# Fitting a nanobody to the helical face of a PBS lyase

The nanobody covers a mostly helical surface of a PBS lyase from Methanoculleus, where exposed phenylalanine and leucine side chains lie among small polar residues and several acidic ones.

Target sequence: MPTIDEIDTMRDARDVDGLIRALADPDEFVRSQAALSLGTLADPRAEEPLARVKSEDPSASVREAAATAHRWVVGRLREIEATR

Starting nanobody: QVQLVESGGGLVQAGASLRLSCAASGSLLSSGVNFMGWYRQAPGKQRELVAAINASGSSTNYADSVKGRFTISRDRAKNMVYLQMNSLKPEDTAVYYCNFFAGYAGRIYRSWGQGTQVTVSS

Here is the predicted structure of the unmutated complex.
Amino acid sequence: MPTIDEIDTMRDARDVDGLIRALADPDEFVRSQAALSLGTLADPRAEEPLARVKSEDPSASVREAAATAHRWVVGRLREIEATR
Amino acid sequence: QVQLVESGGGLVQAGASLRLSCAASGSLLSSGVNFMGWYRQAPGKQRELVAAINASGSSTNYADSVKGRFTISRDRAKNMVYLQMNSLKPEDTAVYYCNFFAGYAGRIYRSWGQGTQVTVSS
Repeated sequence: MPTIDEIDTMRDARDVDGLIRALADPDEFVRSQAALSLGTLADPRAEEPLARVKSEDPSASVREAAATAHRWVVGRLREIEATR
Repeated sequence: QVQLVESGGGLVQAGASLRLSCAASGSLLSSGVNFMGWYRQAPGKQRELVAAINASGSSTNYADSVKGRFTISRDRAKNMVYLQMNSLKPEDTAVYYCNFFAGYAGRIYRSWGQGTQVTVSS
């Protein structure tokens, strides 16, 4: 069954590694929420996993969520570099 | 902010059908990546997913216990989400909650309705 409360808990605790593991959950809605949560945290560790999910996940819905989250991460990284 | 109002619950006999409706209002309904769904909670049990649907309606997911009996659908123009519940069983007795989840501009937004009671008698 979905682990929605677990995803929210991991995001609140900034558990990036836990959220990356949740990108492999059998439930596509868990994977989508894990992807978006990684996007809000914008940790560089999420860039490659999100890019992979964006292109490879069997669910179009998950690919869309990962693409959105990936853009947030990349955008934040570029913003940080631009303000150095 | 999104507000959700459920309707359509009630008391029915096993084998009957009910249709739940969720009226959504507020900002973010057409923005970003969003999902809507139905969760349920029976007395003494944890809240569980029943069905979920993405913004376009192109992707759905169902709990194993309701597959083949329940259908989720969405009318984006009216900001409505529906749950058609067929072949109802006493085990479907619960409070049913509508849920909205969205990611937009680097943030997550989640809303819950107040719930509608569904009671299925044998």

Numbering is sequential along each chain and follows no antibody scheme. The binder's CDR1 and CDR2 meet around target Phe29, CDR1 and CDR3 share target Leu36, and the framework reaches target Ile4 and Asp5. All structures, and every verdict on whether a change helps binding, are computed rather than measured.

## Step 1: Tyr104Asn/Ile108Arg

In CDR3, Tyr104 grazes target Trp72, while Ile108 rests against target Arg11, Leu36 and Thr40. Replacing both is computed to be strongly unfavorable, and no reliable pose emerges. An arginine beside target Arg11 may be repelled, though the two changes are not separated.

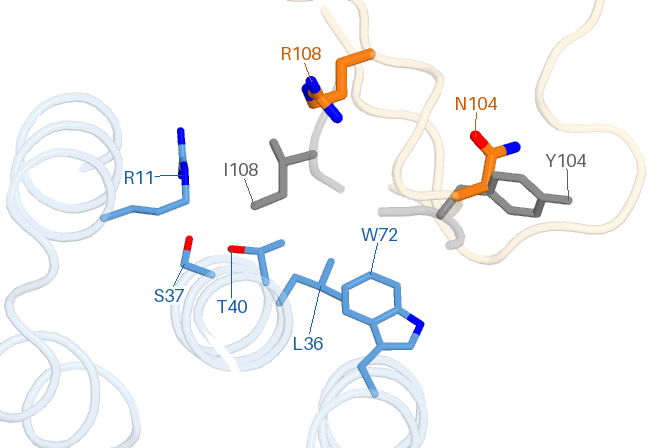
Ile108Arg and Tyr104Asn are laid onto the earlier pose near target Arg11, Leu36 and Trp72, with old side chains gray, new ones orange and target residues blue. Each close-up shows one of several predicted models, with close polar atoms joined by dashes; only those that persist from model to model count as bonds in the text.

## Step 2: Ala52Ile

Ala52 in CDR2 touches target Phe29. Isoleucine here is computed to be favorable and becomes part of the running best. It meets the same ring, plausibly covering more of it, although framework Tyr39 loses contact with target Ile4.

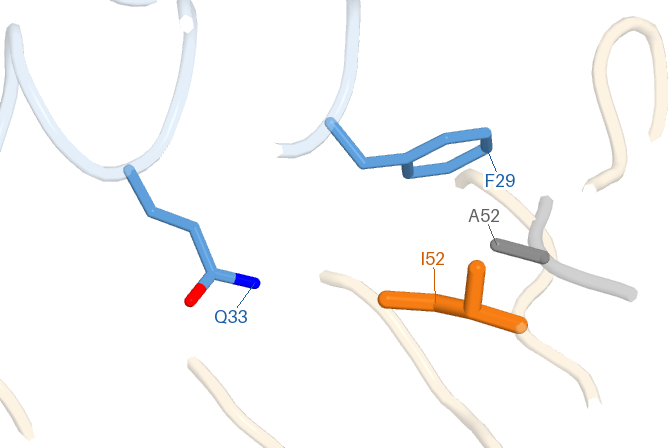
Ala52Ile is shown beside target Phe29 and Gln33.

## Step 3: Val33Pro/Ile108Val

Val33 in CDR1 now lies against target Leu36, Glu64 and Ala65, and binder Ile108 against target Arg11, Leu36 and Thr40. The pair is computed to be favorable and is carried forward.

Pro33 trades target Glu64 for Thr68, while Val108 keeps all of isoleucine's partners. Binder Phe101 gains contact with target Leu36, and the backbone of binder Gly106 hydrogen bonds to target Thr40, though binder Asn54 loses its bond to target Ser61. CDR3 may be settling more closely, but neither change can take sole credit.

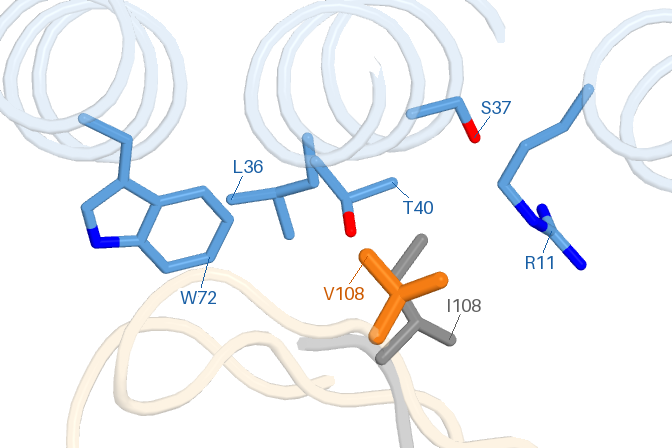
Ile108Val is shown with target Arg11, Leu36 and Thr40.

## Step 4: Pro33Ala/Gly106Leu

Binder Pro33 contacts target Leu36, Ala65 and Thr68, and Gly106 in CDR3 makes the backbone bond to target Thr40. This combination is computed to be strongly unfavorable. Ala33 reaches only target Leu36, and Leu106 leans on target Trp72 without the backbone bond. The returning bond from binder Asn54 to target Ser61 apparently cannot offset these losses.

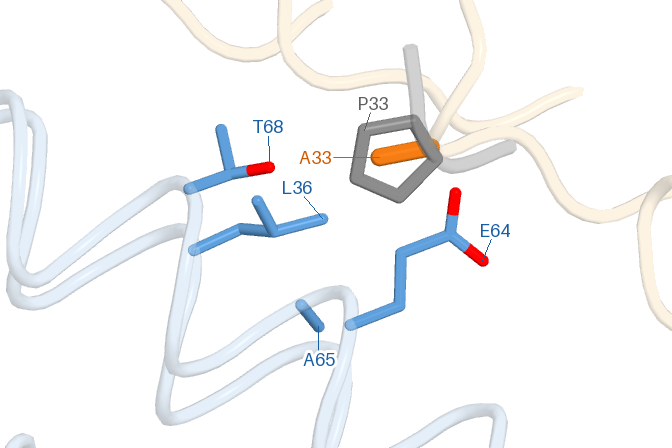
Pro33Ala is shown with target Leu36, Glu64, Ala65 and Thr68.

## Step 5: Gly106Leu

Here only binder Gly106, the partner of target Thr40, changes. Leucine is computed to be unfavorable, though less so than the previous pair. It again meets target Trp72, and binder Asn54 again bonds to target Ser61. Losing the backbone bond probably outweighs these gains, and the comparison suggests that Pro33Ala carried its own cost.

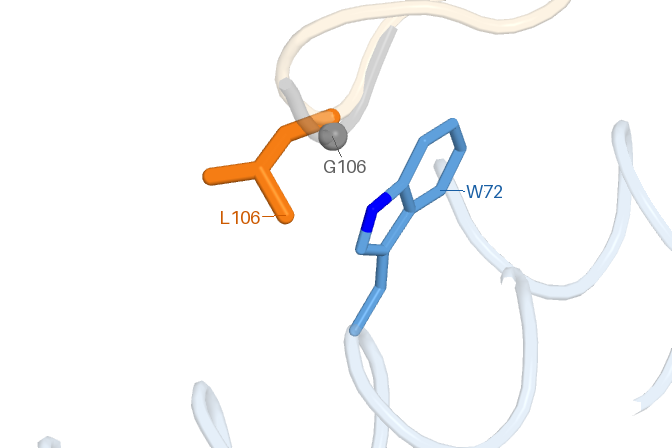
Gly106Leu is shown next to target Trp72.

## Step 6: Gly32Ser

Gly32 in CDR1 has no consistent contact with the target. Serine is computed to be neutral, so the running best keeps glycine. The new hydroxyl hydrogen bonds to target Glu64, but may merely replace bonds that both groups already make with water.

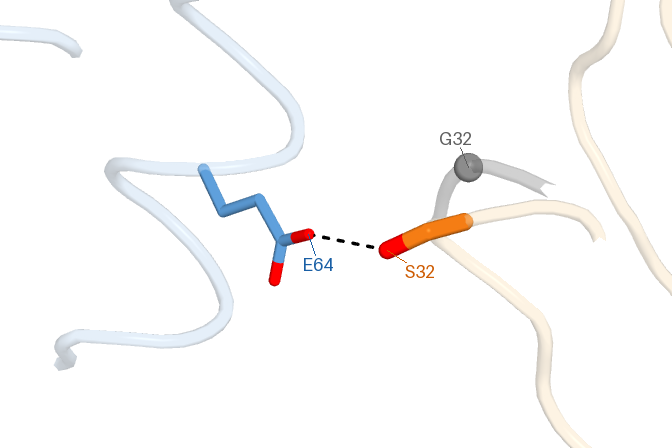
Gly32Ser is shown beside target Glu64.

## Step 7: Phe101Glu

The ring of Phe101 in CDR3 lies across target Gln33 and Leu36. Swapping it for glutamate is computed to be highly unfavorable. Glu101 forms a salt bridge with target Arg11, but in a different binding pose. The ring likely anchors the original arrangement through nonpolar packing that a carboxylate cannot supply.

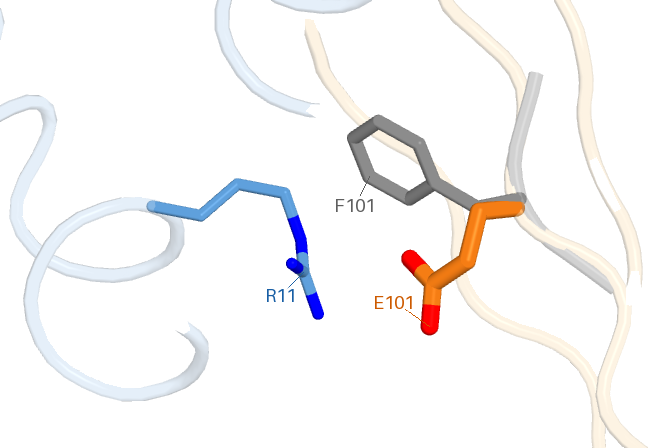
Phe101Glu is shown with target Arg11, the old binder laid onto the new pose.

## Step 8: Phe35Arg/Gly106Lys

Phe35 in CDR1 sits among target Phe29, Ser32 and Gln33, while binder Gly106 bonds to target Thr40. The two positive replacements are computed to be strongly unfavorable, leaving no trustworthy pose. The target has many acidic residues, but these particular partners are uncharged, so burying charge here may be costly.

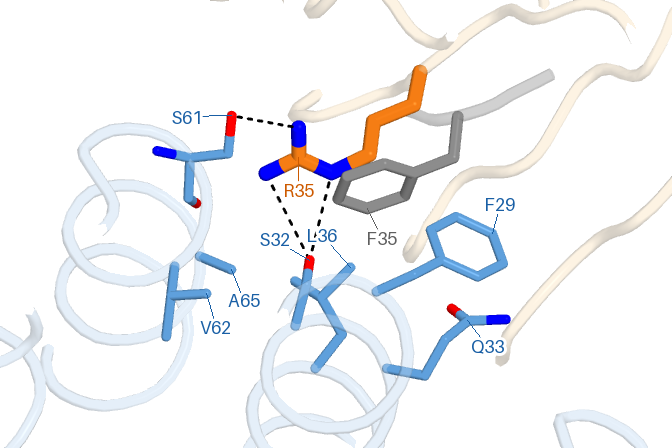
Phe35Arg is shown with target Phe29, Ser32, Gln33 and Leu36.

## Step 9: Ile52Glu/Asn54Phe

In CDR2, Ile52 presses against target Phe29, and Asn54 only brushes target Phe29 and Ser61. Together the changes are computed to be very unfavorable. The nanobody docks differently, with Glu52 forming a salt bridge to target Arg71 and Phe54 contacting target Gly75, Arg76 and Glu79. A carboxylate may suit the Phe29 patch poorly, although Phe54 could also drive the move.

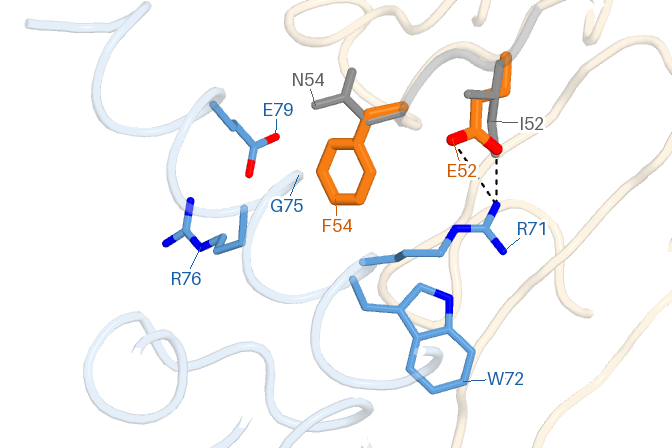
Ile52Glu and Asn54Phe are shown with target Arg71, Gly75, Arg76 and Glu79, the old binder laid onto the new pose.

## Step 10: Gly106Ile/Val108Tyr

Binder Gly106 and Val108 both engage target Thr40, and the valine also touches target Arg11 and Leu36. Enlarging both is computed to be strongly unfavorable. No dependable pose is found, so crowding between CDR3 and the target helix is only a plausible explanation.

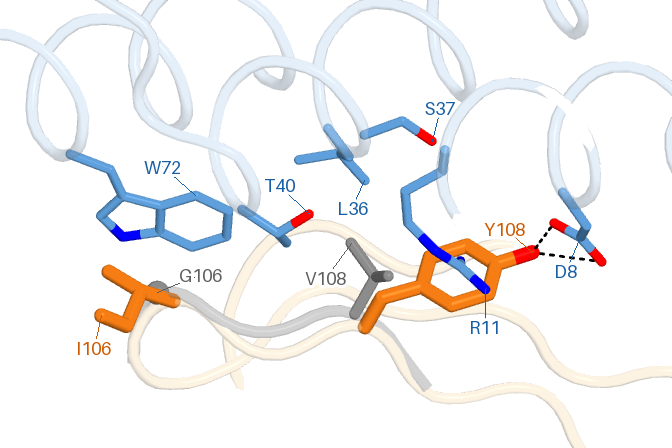
Gly106Ile and Val108Tyr are shown near target Arg11, Leu36, Thr40 and Trp72.

## Step 11: Phe35Val

Binder Phe35 spans target Phe29, Ser32 and Gln33. Valine in its place is computed to be unfavorable. Only the Phe29 contact survives, which suggests that this position needs reach as well as hydrophobic character.

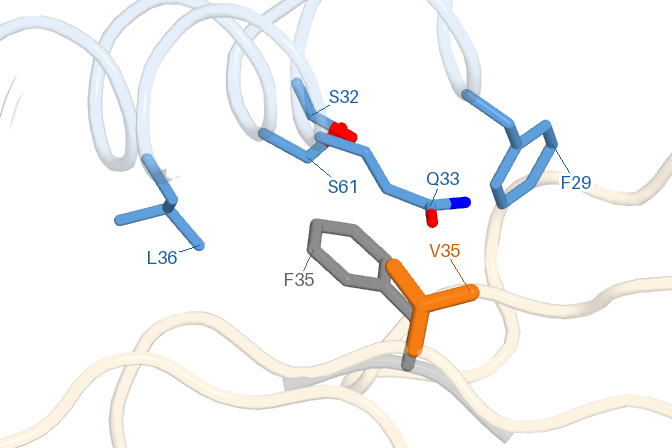
Phe35Val is shown with target Phe29, Ser32 and Gln33.

## Step 12: Ile53Arg/Gly103Trp

Ile53 in CDR2 skims target Phe29, and Gly103 in CDR3 lightly touches target Leu36 and Trp72. The double change is computed to be highly unfavorable, and the binder cannot be placed with confidence. Such faint contacts explain little, though tryptophan may lack room or arginine may disturb CDR2.

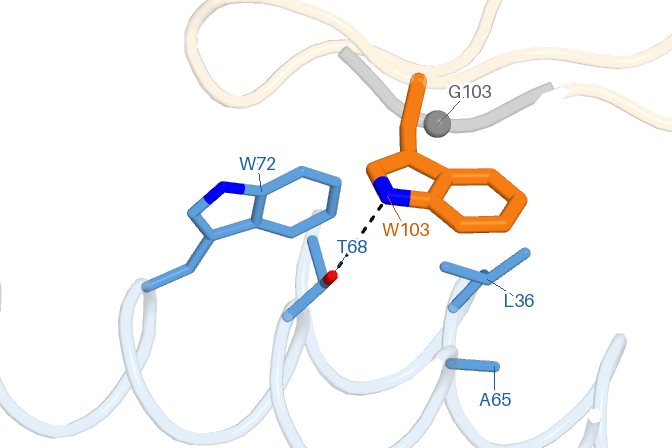
Gly103Trp is shown with target Leu36, Ala65, Thr68 and Trp72.

## Step 13: Val108Asn

Binder Val108 nestles between target Arg11, Leu36 and Thr40. Asparagine, similar in size but polar, is computed to be strongly unfavorable. It still touches target Leu36, hydrogen bonds to that residue's backbone, and bonds to target Thr40 through both side chain and backbone. However, the Arg11 contact and binder Gly106's bond to Thr40 disappear. The new bonds probably fail to repay the cost of stripping water from an amide.

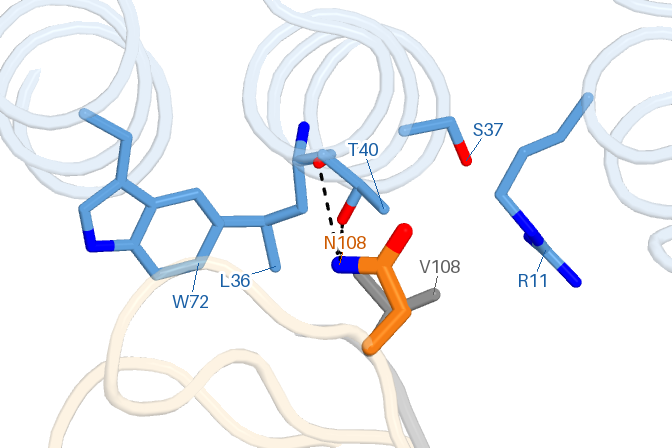
Val108Asn is shown with target Arg11, Leu36 and Thr40.

## Step 14: Ser59Ile/Val108Phe

Ser59 in CDR2 hydrogen bonds to target Glu28 and touches target Phe29, while binder Val108 faces target Arg11, Leu36 and Thr40. These larger, nonpolar replacements are computed to be very unfavorable, with no credible pose. Isoleucine cannot make serine's side-chain bond and phenylalanine may overfill its site, so either could be responsible.

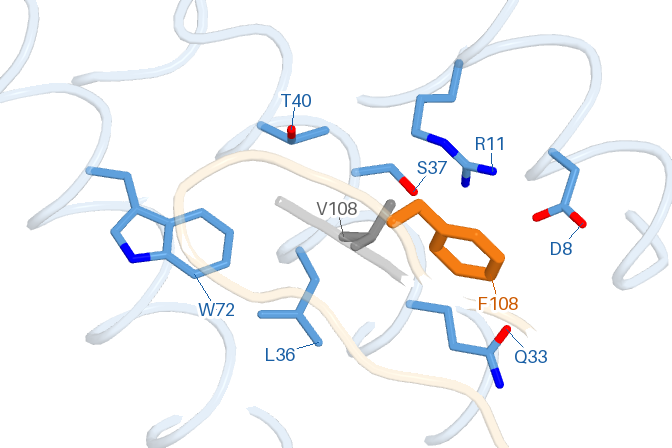
Val108Phe is laid onto the earlier pose near target Arg11, Leu36 and Thr40.

## Step 15: Ile53Ala/Thr60Gly

Ile53 and Thr60 in CDR2 make only glancing contact with target Phe29. Trimming both is computed to be strongly unfavorable. Neither new residue keeps a stable target contact, and the pose shifts. The lost contacts seem too slight to explain this, so the original side chains may support the loop's shape.

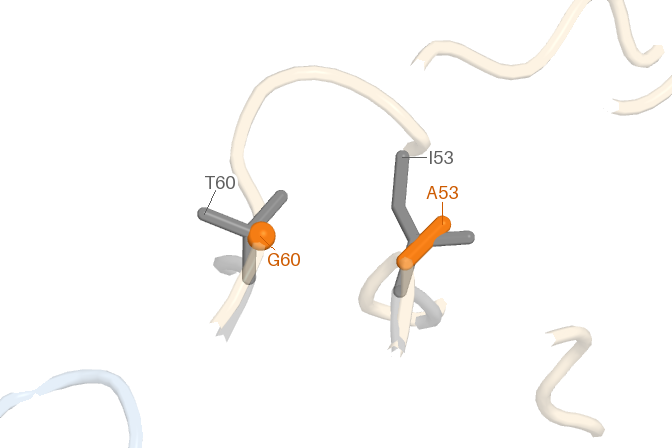
Ile53Ala and Thr60Gly are shown with the old binder laid onto the new pose and no target residue close enough to draw.

## Step 16: Tyr104Phe/Gly106Ser

Binder Tyr104 just reaches target Trp72, and binder Gly106 holds its backbone bond to target Thr40. The pair is computed to be about neutral and is not kept. Phe104 still grazes Trp72, while Ser106 touches that ring and preserves the bond. Keeping this bond may be why serine is tolerated where leucine is not.

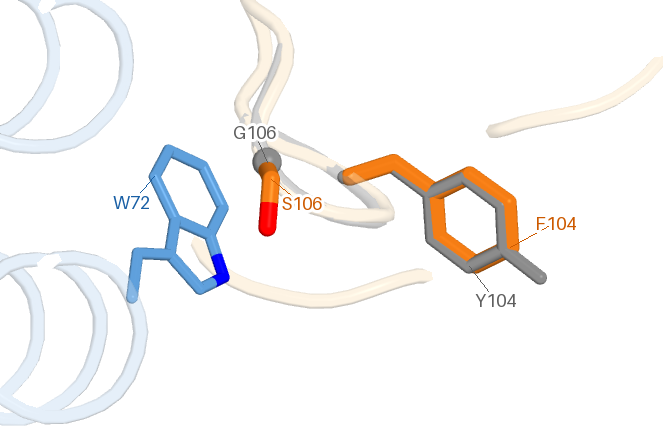
Tyr104Phe and Gly106Ser are shown beside target Trp72.

## Step 17: Pro33Ile/Ile52Ala

Binder Pro33 rests on target Leu36, Ala65 and Thr68, and binder Ile52 on target Phe29. This pair is computed to be favorable and gives a new running best. Ile33 keeps proline's partners and adds target Glu64, while Ala52 still touches Phe29. Since isoleucine was preferred at position 52 earlier, fuller packing at 33 is a plausible explanation, but neither change is tested alone here.

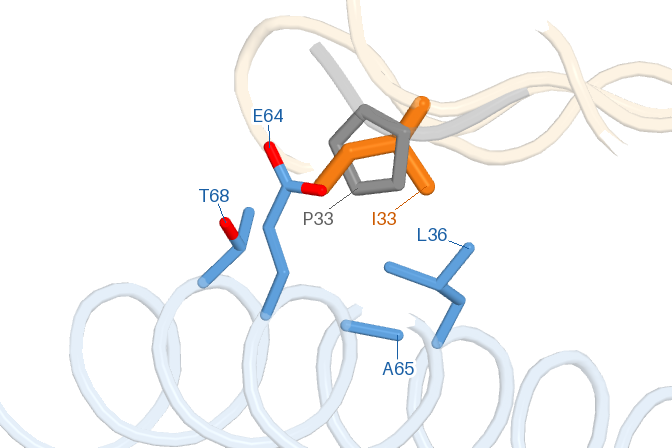
Pro33Ile is shown with target Leu36, Glu64, Ala65 and Thr68.

## The resulting design and the target's preferences

The overall best comes from step 17. Its net difference from the start is Val33Ile/Ile108Val, and it is computed to be far more favorable, with a confidently predicted interface.

Final nanobody: QVQLVESGGGLVQAGASLRLSCAASGSLLSSGINFMGWYRQAPGKQRELVAAINASGSSTNYADSVKGRFTISRDRAKNMVYLQMNSLKPEDTAVYYCNFFAGYAGRVYRSWGQGTQVTVSS

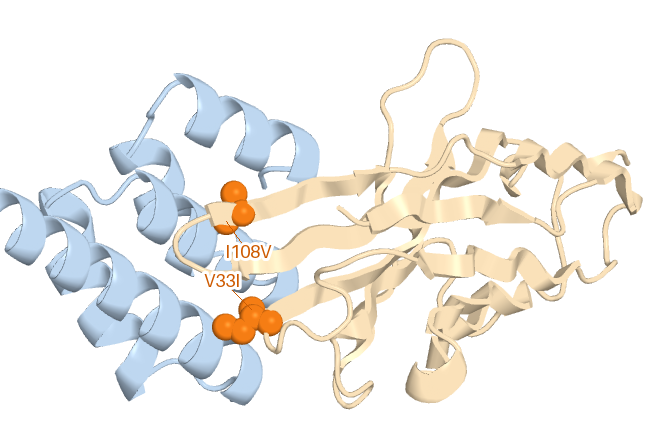
The final complex is shown with the target pale blue, the binder pale orange and side chains that differ from the start as orange spheres.

The predictions favor closely fitted nonpolar packing around target Phe29 and Leu36. On the binder, that means isoleucine at 33, phenylalanines at 35 and 101, a compact hydrophobic residue such as valine at 108, and alanine or isoleucine at 52. Position 106 does best with glycine or serine, retaining the backbone bond to target Thr40.

Polar contacts border this core in the model. Binder Ser59 and Asn61 hydrogen bond to target Glu28 and Asp27, and binder Arg47 and Arg110 form salt bridges with target Asp5 and Asp8, respectively. Nearby, framework Tyr39 and Trp112 cover target Ile4. None of these positions is tested alone.

The predictions disfavor charge in the core, a polar or aromatic residue at binder 108, bulk at 106, and remodelling around binder Ile53, though much of that evidence comes from paired changes. They favor preserving the existing packing over trading it for a new hydrogen bond or salt bridge.